The target was an anti-sigma factor antagonist from Nocardioides: MSVDAEQGSASEPQFAVTVDDRGDVAVVQMSGELDVYTAPALRETLTEQISGSANRVVVDLTGLSFMDSTGLGVLLGTRKAAVAVSKSLAVVSVEGPVMRLISITGLEHVLQVFATVDEAVKPD

The starting binder was a nanobody (VHH) of 115 residues: QVQLVESGGGLVQAGGSLRLSCAASGFTLSTAVMAWYRQAPGKEREWVAAIISAIDLTKYADSVKGRFTISRDNAKNTVYLQMNSLKPEDTAVYYCYVFHRGFYWGQGTQVTVSA

Here is the predicted structure of the unmutated complex.
């Protein structure tokens, strides 16, 4: 067992959200940790996309190093908001701690979860 | 250090009830996601129910809806699974599984439902 940090960067990771606007689809990508301190920034971004021109918002979680139930709350709230205006929300997550969190909650069927952005952007 | 201790398992006749407890230490339940899984002999461990404390949301597997209720007591830092109308098919080892910064399994408690 290693007693020292392995492969770590000297700089501290920061939470970041970016939007790839593809017209009818907005792909929201993020990195860092999604928790109580960073969730408001994500909520604001997702709210803006739901209010915009896209009919489908794809939330790409693959860049996250951590997500907790606060992050799940944002995703569920955003899905509810999208459905209310006849829009959809899809989630991209791969095998790992974030997907395990989605699975432990039983929400993988509620939050349309795809393995790739390419799959998630497709129409129903 | 996170620890999970299940209790409340046992032998019960079909149609009966049991209440399982999962007592947690080393973290505060209010920020956790907690679930019950079960594993019947010769089968894969399967998800049964979950509670997401932060958003007060519960979810159930179709096979237990209407019969099982997951709940929590924050003062006792404990999650419960109330199991009613038990069937022989519910016979399994029941495990508590928790997310709080990391993932942790309990030791399991045996539930046996006789015909």
């Amino acid at each position: 067992m290693s007693v020292d940090a392995e492969q770590g960067s000297a700089s501290e990771p920061q939470f970041a959200v970016t939007v790839d606007d593809r017209g009818d689809v907005a792909v929201v990508q993020m990195s860092g940790e999604l928790d109580v301190y960073t969730a408001p920034a994500l909520r604001e971004t997702l709210t803006e996309q739901i209010s915009g021109s896209a009919n489908r918002v794809v939330v790409d979680l693959t860049g996250l190093s951590f997500m907790d139930s606060t992050g799940l709350g944002v995703l569920l709230g955003t899905r509810k908001a999208a459905v209310a205006v006849s829009k959809s929300l899809a989630v991209v997550s791969v095998e790992g701690p974030v997907m395990r969190l989605i699975s432990i909650t039983g929400l993988e069927h509620v939050l349309q979860v795809f393995a790739t952005v390419d799959e998630a952007v497709k129409p129903d | 250090q996170v620890q999970l201790v299940e209790s409340g398992g046992g032998l019960v006749q079909a149609g009966g009830s049991l209440r399982l407890s999962c007592a947690a230490s080393g973290f505060t339940l209010s920020t956790a996601v907690m679930a019950w899984y079960r594993q019947a002999p010769g089968k894969e461990r399967e998800w049964v129910a979950a509670i997401i404390s932060a958003i007060d949301l519960t979810k159930y597997a179709d096979s237990v809806k209407g019969r099982f209720t997951i709940s929590r007591d924050n003062a006792k830092n404990t999650v419960y699974l109330q199991m009613n109308s038990l069937k022989p098919e519910d016979t399994a080892v029941y495990y508590c599984y928790v997310f709080h910064r990391g993932f942790y399994w309990g030791q399991g408690t045996q539930v046996t439902v006789s015909a």

Residues are numbered sequentially along each chain, without an antibody numbering scheme. The site combined two stretches of the target: loop residues F66, M67 and D68 with helical residues from S69 to L76, and a mostly helical stretch bearing P97, R100, L101, I104, T105 and L107. Binder V33, A35, W47, A50, I52 and Y97 gathered around target I104 and T105. In CDR3, F99 and R101 met target F66, and F103 lay against target P97, R100 and L101.

All structures, and the direction of every change in binding, were computed predictions that no measurement confirmed. Each trial made replacements in the parent sequence, the best binder up to that point, and was compared with it.

In trial 1, L57P+R101K+F103M, the modelled interface deteriorated sharply. The original side chains had touched target L107, F66 and the P97/R100/L101 patch, respectively. The variant could not be placed reliably, so its contacts were unknown.

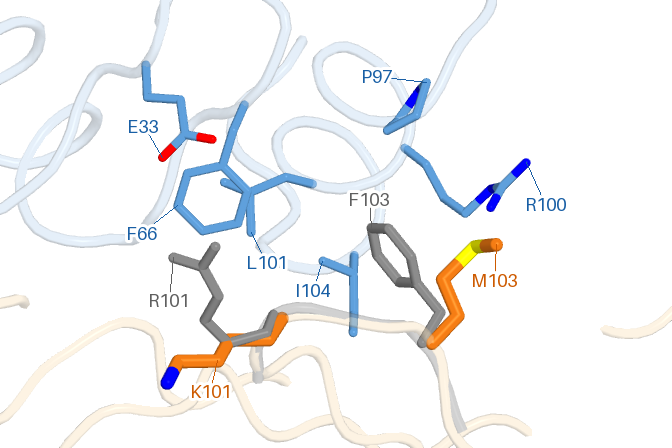
F103M and R101K are overlaid on the parent pose near target F66, P97, R100 and L101, with old side chains gray, new ones orange and target residues blue. In every panel, a dashed line is a polar contact in that particular model; some don't hold up in repeat predictions, and the text doesn't count them.

Trial 2 introduced I52R+Y97W+R101S, and the modelled interface deteriorated greatly. Binder I52 had rested on target T105 and L107, Y97 on target I104, and R101 on target F66. No dependable pose emerged. Added charge and bulk may have suited this largely nonpolar surface poorly.

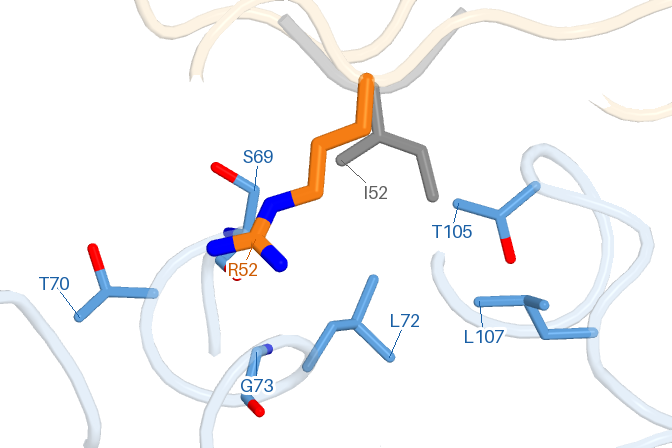
I52R is overlaid on the parent pose near target S69, T105 and L107.

With I52A+K59S+F99R in trial 3, the modelled interface deteriorated markedly. The pose shifted, and binder A52 only grazed target S69 and L72. Binder S59 exchanged packing on target L107 for a hydrogen bond to the T105 backbone, while binder R99 left target F66 and D68 for P97, keeping L101. New hydrogen bonds, including ones to target S69, apparently did not compensate for the lost packing.

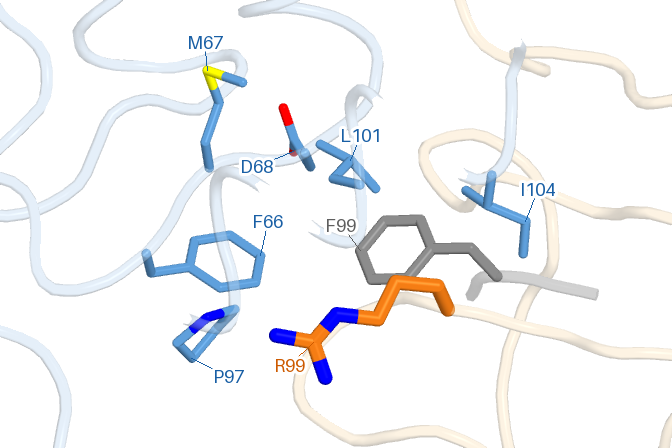
F99R is shown with target F66, D68, P97 and L101.

Trial 4 made the single replacement Y97F, and the modelled interface deteriorated severely. The ring still met target I104 and now reached T105, but the binder moved: its V33 and A35 lost target I104, and V33 also lost target L101. Since only a hydroxyl was removed, that group probably helped set the binder's orientation.

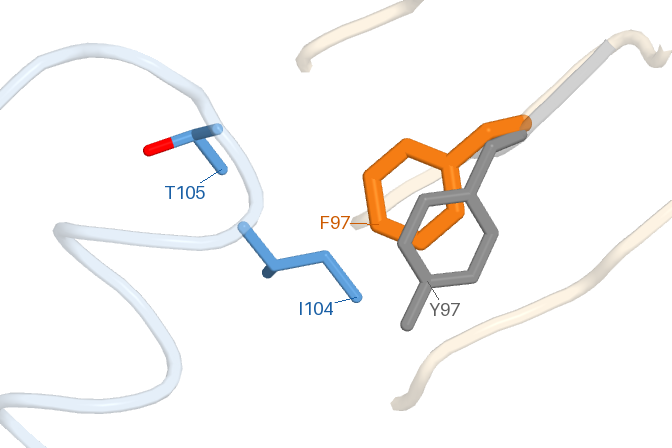
Y97F is shown beside target I104 and T105, with the old binder laid onto the new pose.

A50I+I52V+Y97H, in trial 5, caused a large deterioration of the modelled interface. Binder I50 added contact with target I104 and H97 retained it, but V52 scarcely reached the target. Binder W47 lost its hydrogen bond to the target I104 backbone and its packing on T105. Extra bulk at position 50 may have disturbed the tryptophan, although this was not tested alone.

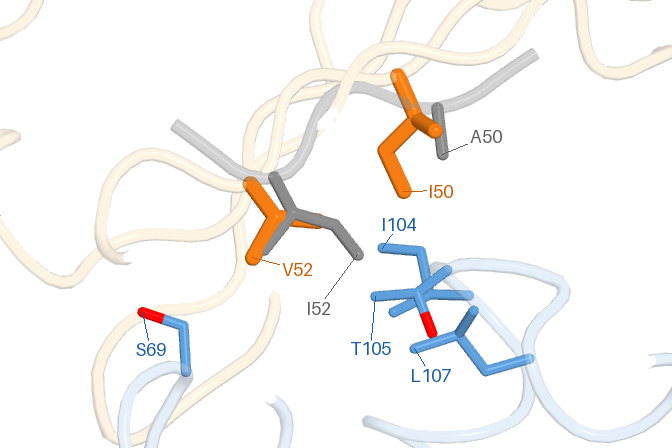
I52V and A50I are shown with target S69, I104, T105 and L107.

Trial 6, A54R+K59Q+F99Y, left the modelled interface essentially unchanged. Binder R54 stayed at the margin, and Q59 preserved the contact with target L107. Binder Y99 traded packing on target F66 and D68 for a hydrogen bond to the M67 backbone, possibly an even exchange. The starting binder remained the parent sequence.

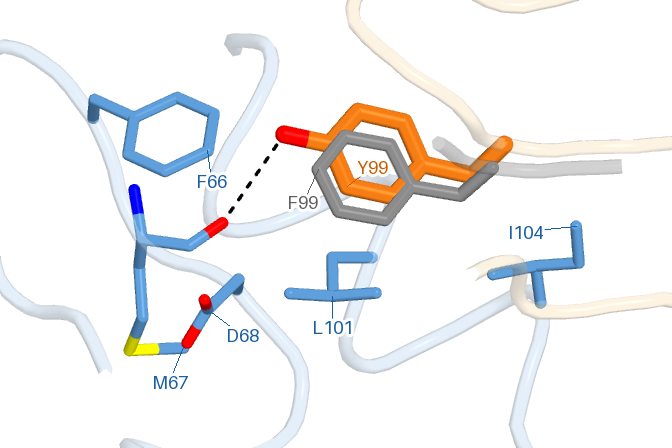
F99Y is shown with target F66, M67, D68 and L101.

After L57F+K59H+F103R in trial 7, the modelled interface deteriorated steeply. Binder L57 and K59 had both rested on target L107, and F103 on the patch around target R100. An arginine there might have been repelled, but no pose was reliable enough to tell.

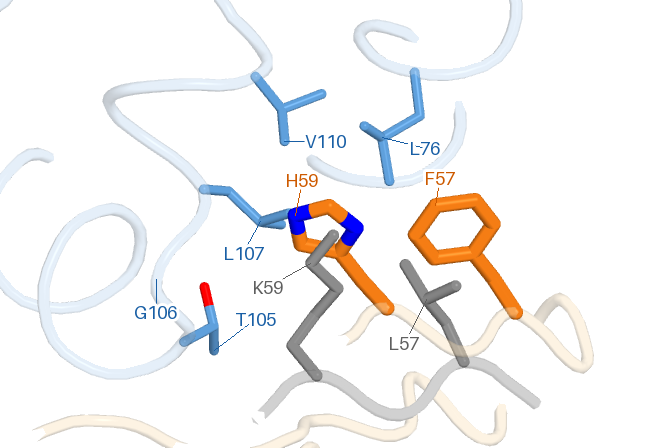
K59H and L57F are shown near target L76, L107 and V110.

Trial 8 tested F103W alone, and the modelled interface deteriorated substantially. Tryptophan kept target R100 and L101 and reached I104 but gave up P97, while binder F99 lost target D68. The larger ring seemed to fit less well, so aromatic character alone was evidently insufficient.

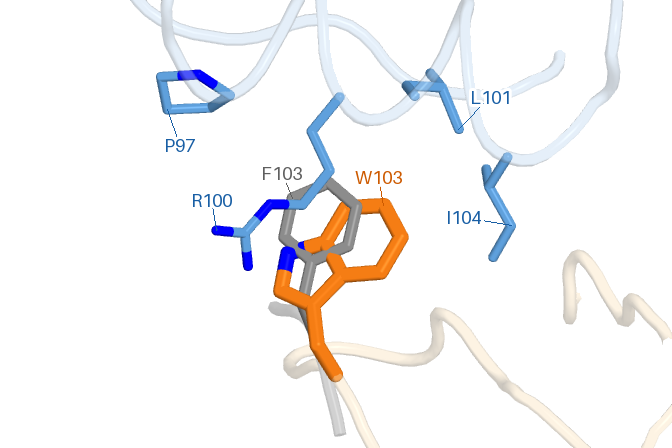
F103W is shown with target P97, R100, L101 and I104.

In trial 9, T31G+I55L+G102R, the modelled interface improved. Binder L55 covered target L72 as well as G73, whereas isoleucine had met only G73. Binder G31 and R102 made no persistent contact, and I52 lost target L107. Leucine's different branching may have suited the helix, but its contribution was not isolated. All three replacements were carried forward.

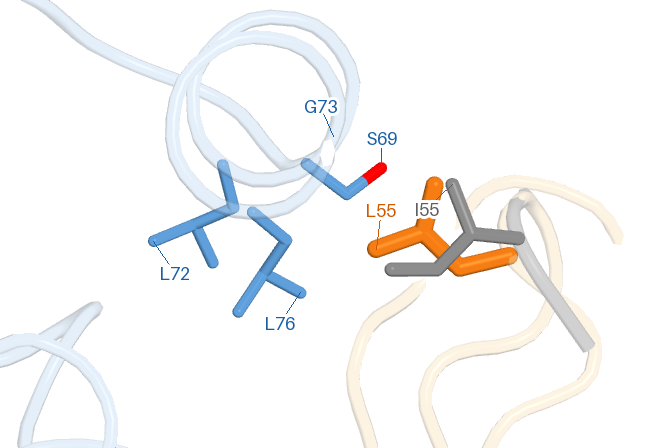
I55L is shown with target S69, L72, G73 and L76.

With S53I in trial 10, the modelled interface improved again. Neither side chain at this CDR2 position held a lasting contact with the target, and binder V33 lost target T105, so the contacts did not explain the gain. S53I joined the parent sequence.

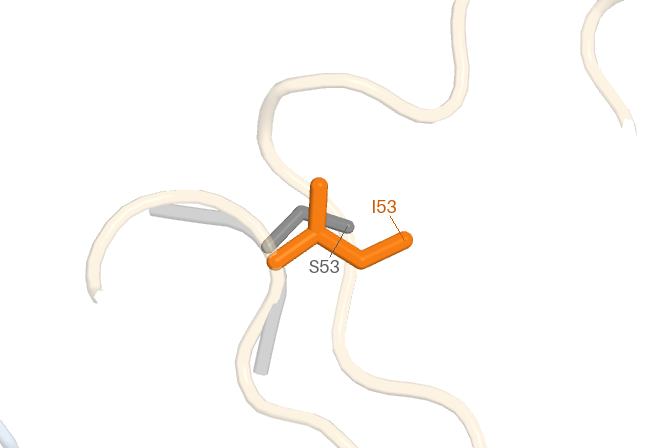
S53I is shown with no target residue close enough to be drawn.

Trial 11 combined I52T+F99Y+R101L, and the modelled interface deteriorated. Binder T52 and L101 only brushed target T105 and F66, against which their predecessors had packed. Binder Y99 made the same exchange that had been tolerated in trial 6, which cast suspicion on the other two replacements, although the parent sequence differed.

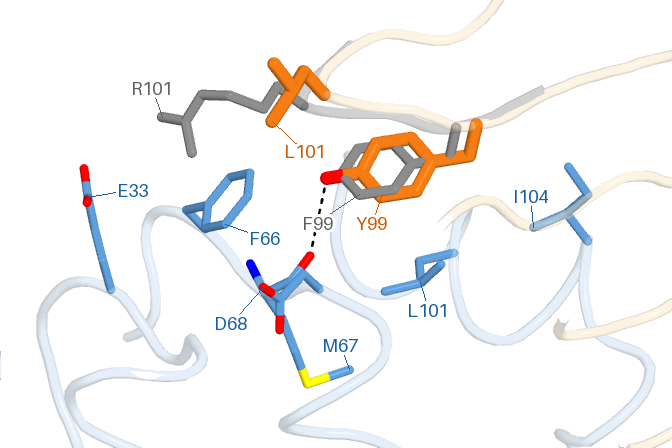
F99Y and R101L are shown with target F66, M67, D68 and L101.

Under A50P+A54S+F99W in trial 12, the modelled interface deteriorated strongly. Binder P50 kept target T105 and S54 gained a hydrogen bond to target S69, but W99 lost target D68. Binder W47 and F103 also stopped packing on target I104, and K59 on target L107. Those losses plausibly outweighed the polar gain.

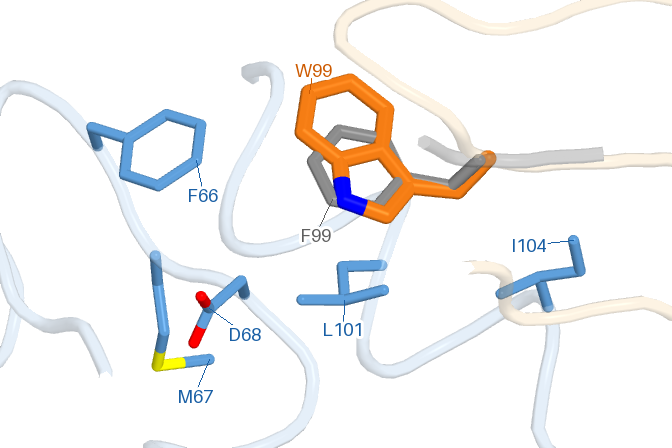
F99W is shown with target F66, D68 and L101.

Trial 13, V33L+A35T+R101F, made the modelled interface deteriorate sharply. The small binder residues V33 and A35 had both lain against target I104, and R101 against target F66. Larger side chains may have crowded I104, but the variant had no trustworthy pose in which to check this.

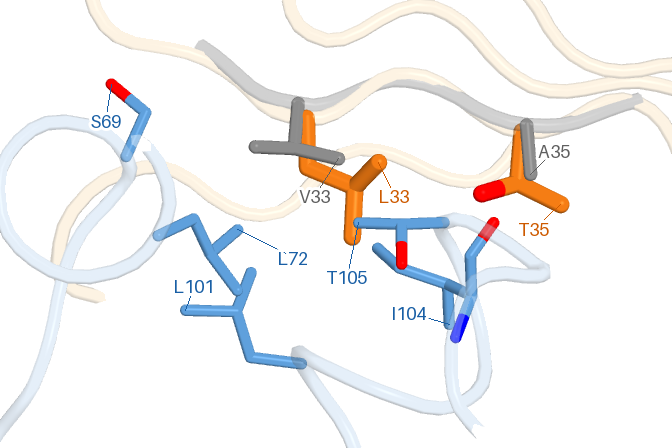
V33L and A35T are overlaid on the parent pose near target L101, I104 and T105.

With L57I in trial 14, the modelled interface stayed about the same. Leucine had by then only skimmed target L76 and L107, and isoleucine skimmed L76 alone, suggesting a peripheral position. Binder R101 also lost its packing on target F66. The replacement was not retained.

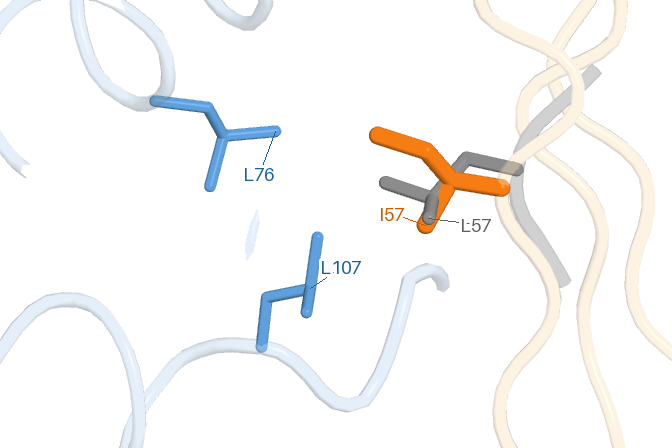
L57I is shown with target L76 and L107.

Trial 15 introduced G31S+A54L+L57I, and the modelled interface held steady. Two glancing contacts with target S69 became a backbone hydrogen bond from binder S31 and packing by L54, while binder I57 remained marginal. These additions brought no net predicted benefit, and the parent sequence was kept.

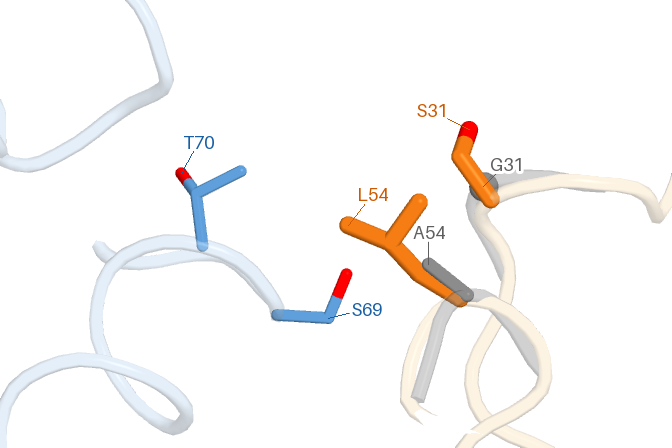
A54L and G31S are shown with target S69 and T70.

In trial 16, M34V+A54L+F99H, the modelled interface improved. Binder V34, like the methionine, had no stable target contact, and L54 settled against target S69. Binder H99 kept phenylalanine's contacts with target F66, D68 and L101, and its polar ring may have been a better neighbour for the aspartate. A54L had brought no net gain in trial 15's combination, but no replacement was isolated. All three entered the parent sequence.

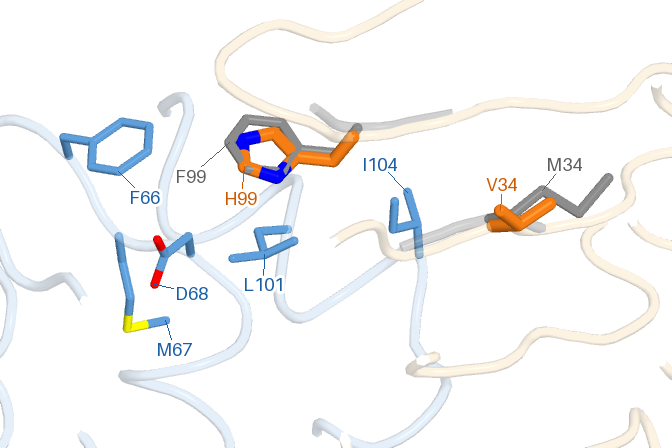
F99H and M34V are shown with target F66, D68, L101 and I104.

A35F+L54S+R101I followed in trial 17, and the modelled interface deteriorated greatly. The replaced residues had met target I104, S69 and, faintly, F66. No reliable placement was found. Phenylalanine may have been too large for alanine's space beside target I104.

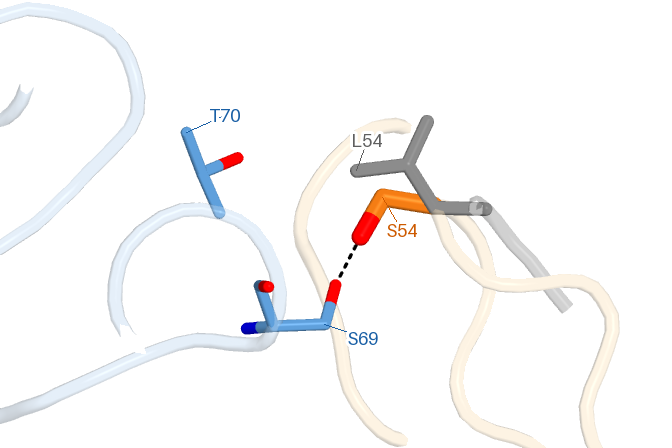
L54S is shown near target S69 and T70.

With I52H+K59S+H99M in trial 18, the modelled interface deteriorated severely. Binder I52 had contacted target T105, K59 target L107, and H99 target F66, D68 and L101. The new pose was too uncertain to show which of these contacts survived.

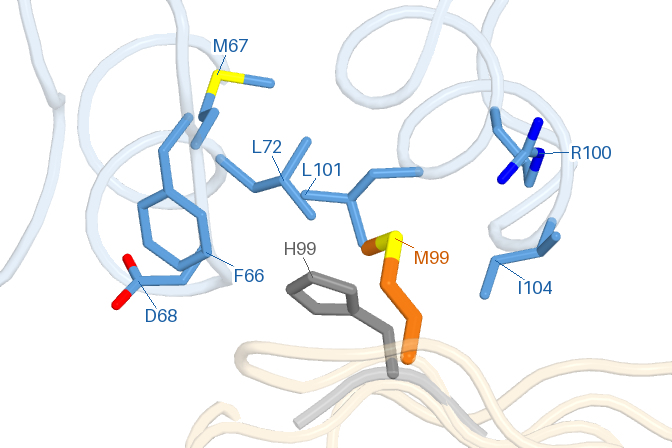
H99M is overlaid on the parent pose near target F66, D68 and L101.

Trial 19 tested R101T alone, and the modelled interface deteriorated markedly. Arginine had only grazed target F66, and threonine made no sustained contact. Elsewhere, binder A35, L54 and Y97 lost target I104, S69 and R100, respectively. The arginine may therefore have acted indirectly, perhaps through the shape of CDR3 or through its charge.

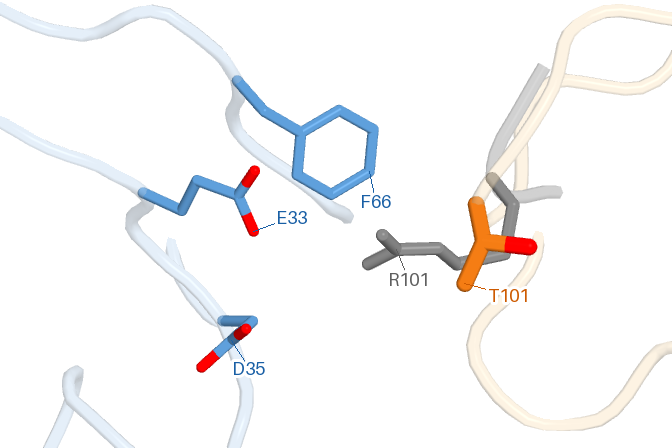
R101T is shown with target E33, D35 and F66.

The best design came from trial 16 and carried T31G+M34V+S53I+A54L+I55L+F99H+G102R. Its modelled interface was confidently predicted and had improved greatly over that of the starting binder.

Its sequence was: QVQLVESGGGLVQAGGSLRLSCAASGFTLSGAVVAWYRQAPGKEREWVAAIIILLDLTKYADSVKGRFTISRDNAKNTVYLQMNSLKPEDTAVYYCYVHHRRFYWGQGTQVTVSA

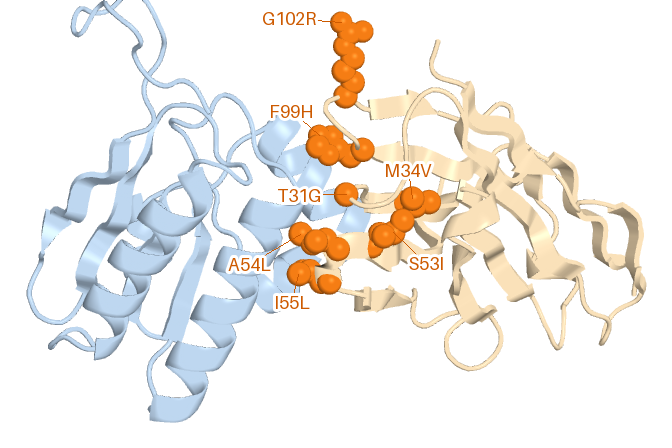
The whole final complex is shown with the target pale blue, the binder pale orange and side chains that differ from the start as orange spheres.

Overall, the predictions favored a close, largely nonpolar fit around target L101, I104 and T105. The binder supplied it with small side chains at V33, A35 and A50, an aliphatic I52, and aromatic Y37, W47, Y97 and F103, with W47 also hydrogen bonding to the target I104 backbone. At binder position 99, they favored a modest ring against target F66, D68 and L101, histidine in the best design. Leucines at binder positions 54 and 55 met target S69 and G73, and binder K59 covered target L107. Isoleucine at 53 and arginine at 101 were preferred despite little direct contact.

The clearest replacements to avoid were Y97F, F103W and R101T, each predicted to be very damaging alone. Combinations that replaced I52 or enlarged binder positions 33, 35 or 50 were also disfavored, as were those that gained hydrogen bonds at the edge of the site while losing packing at its centre.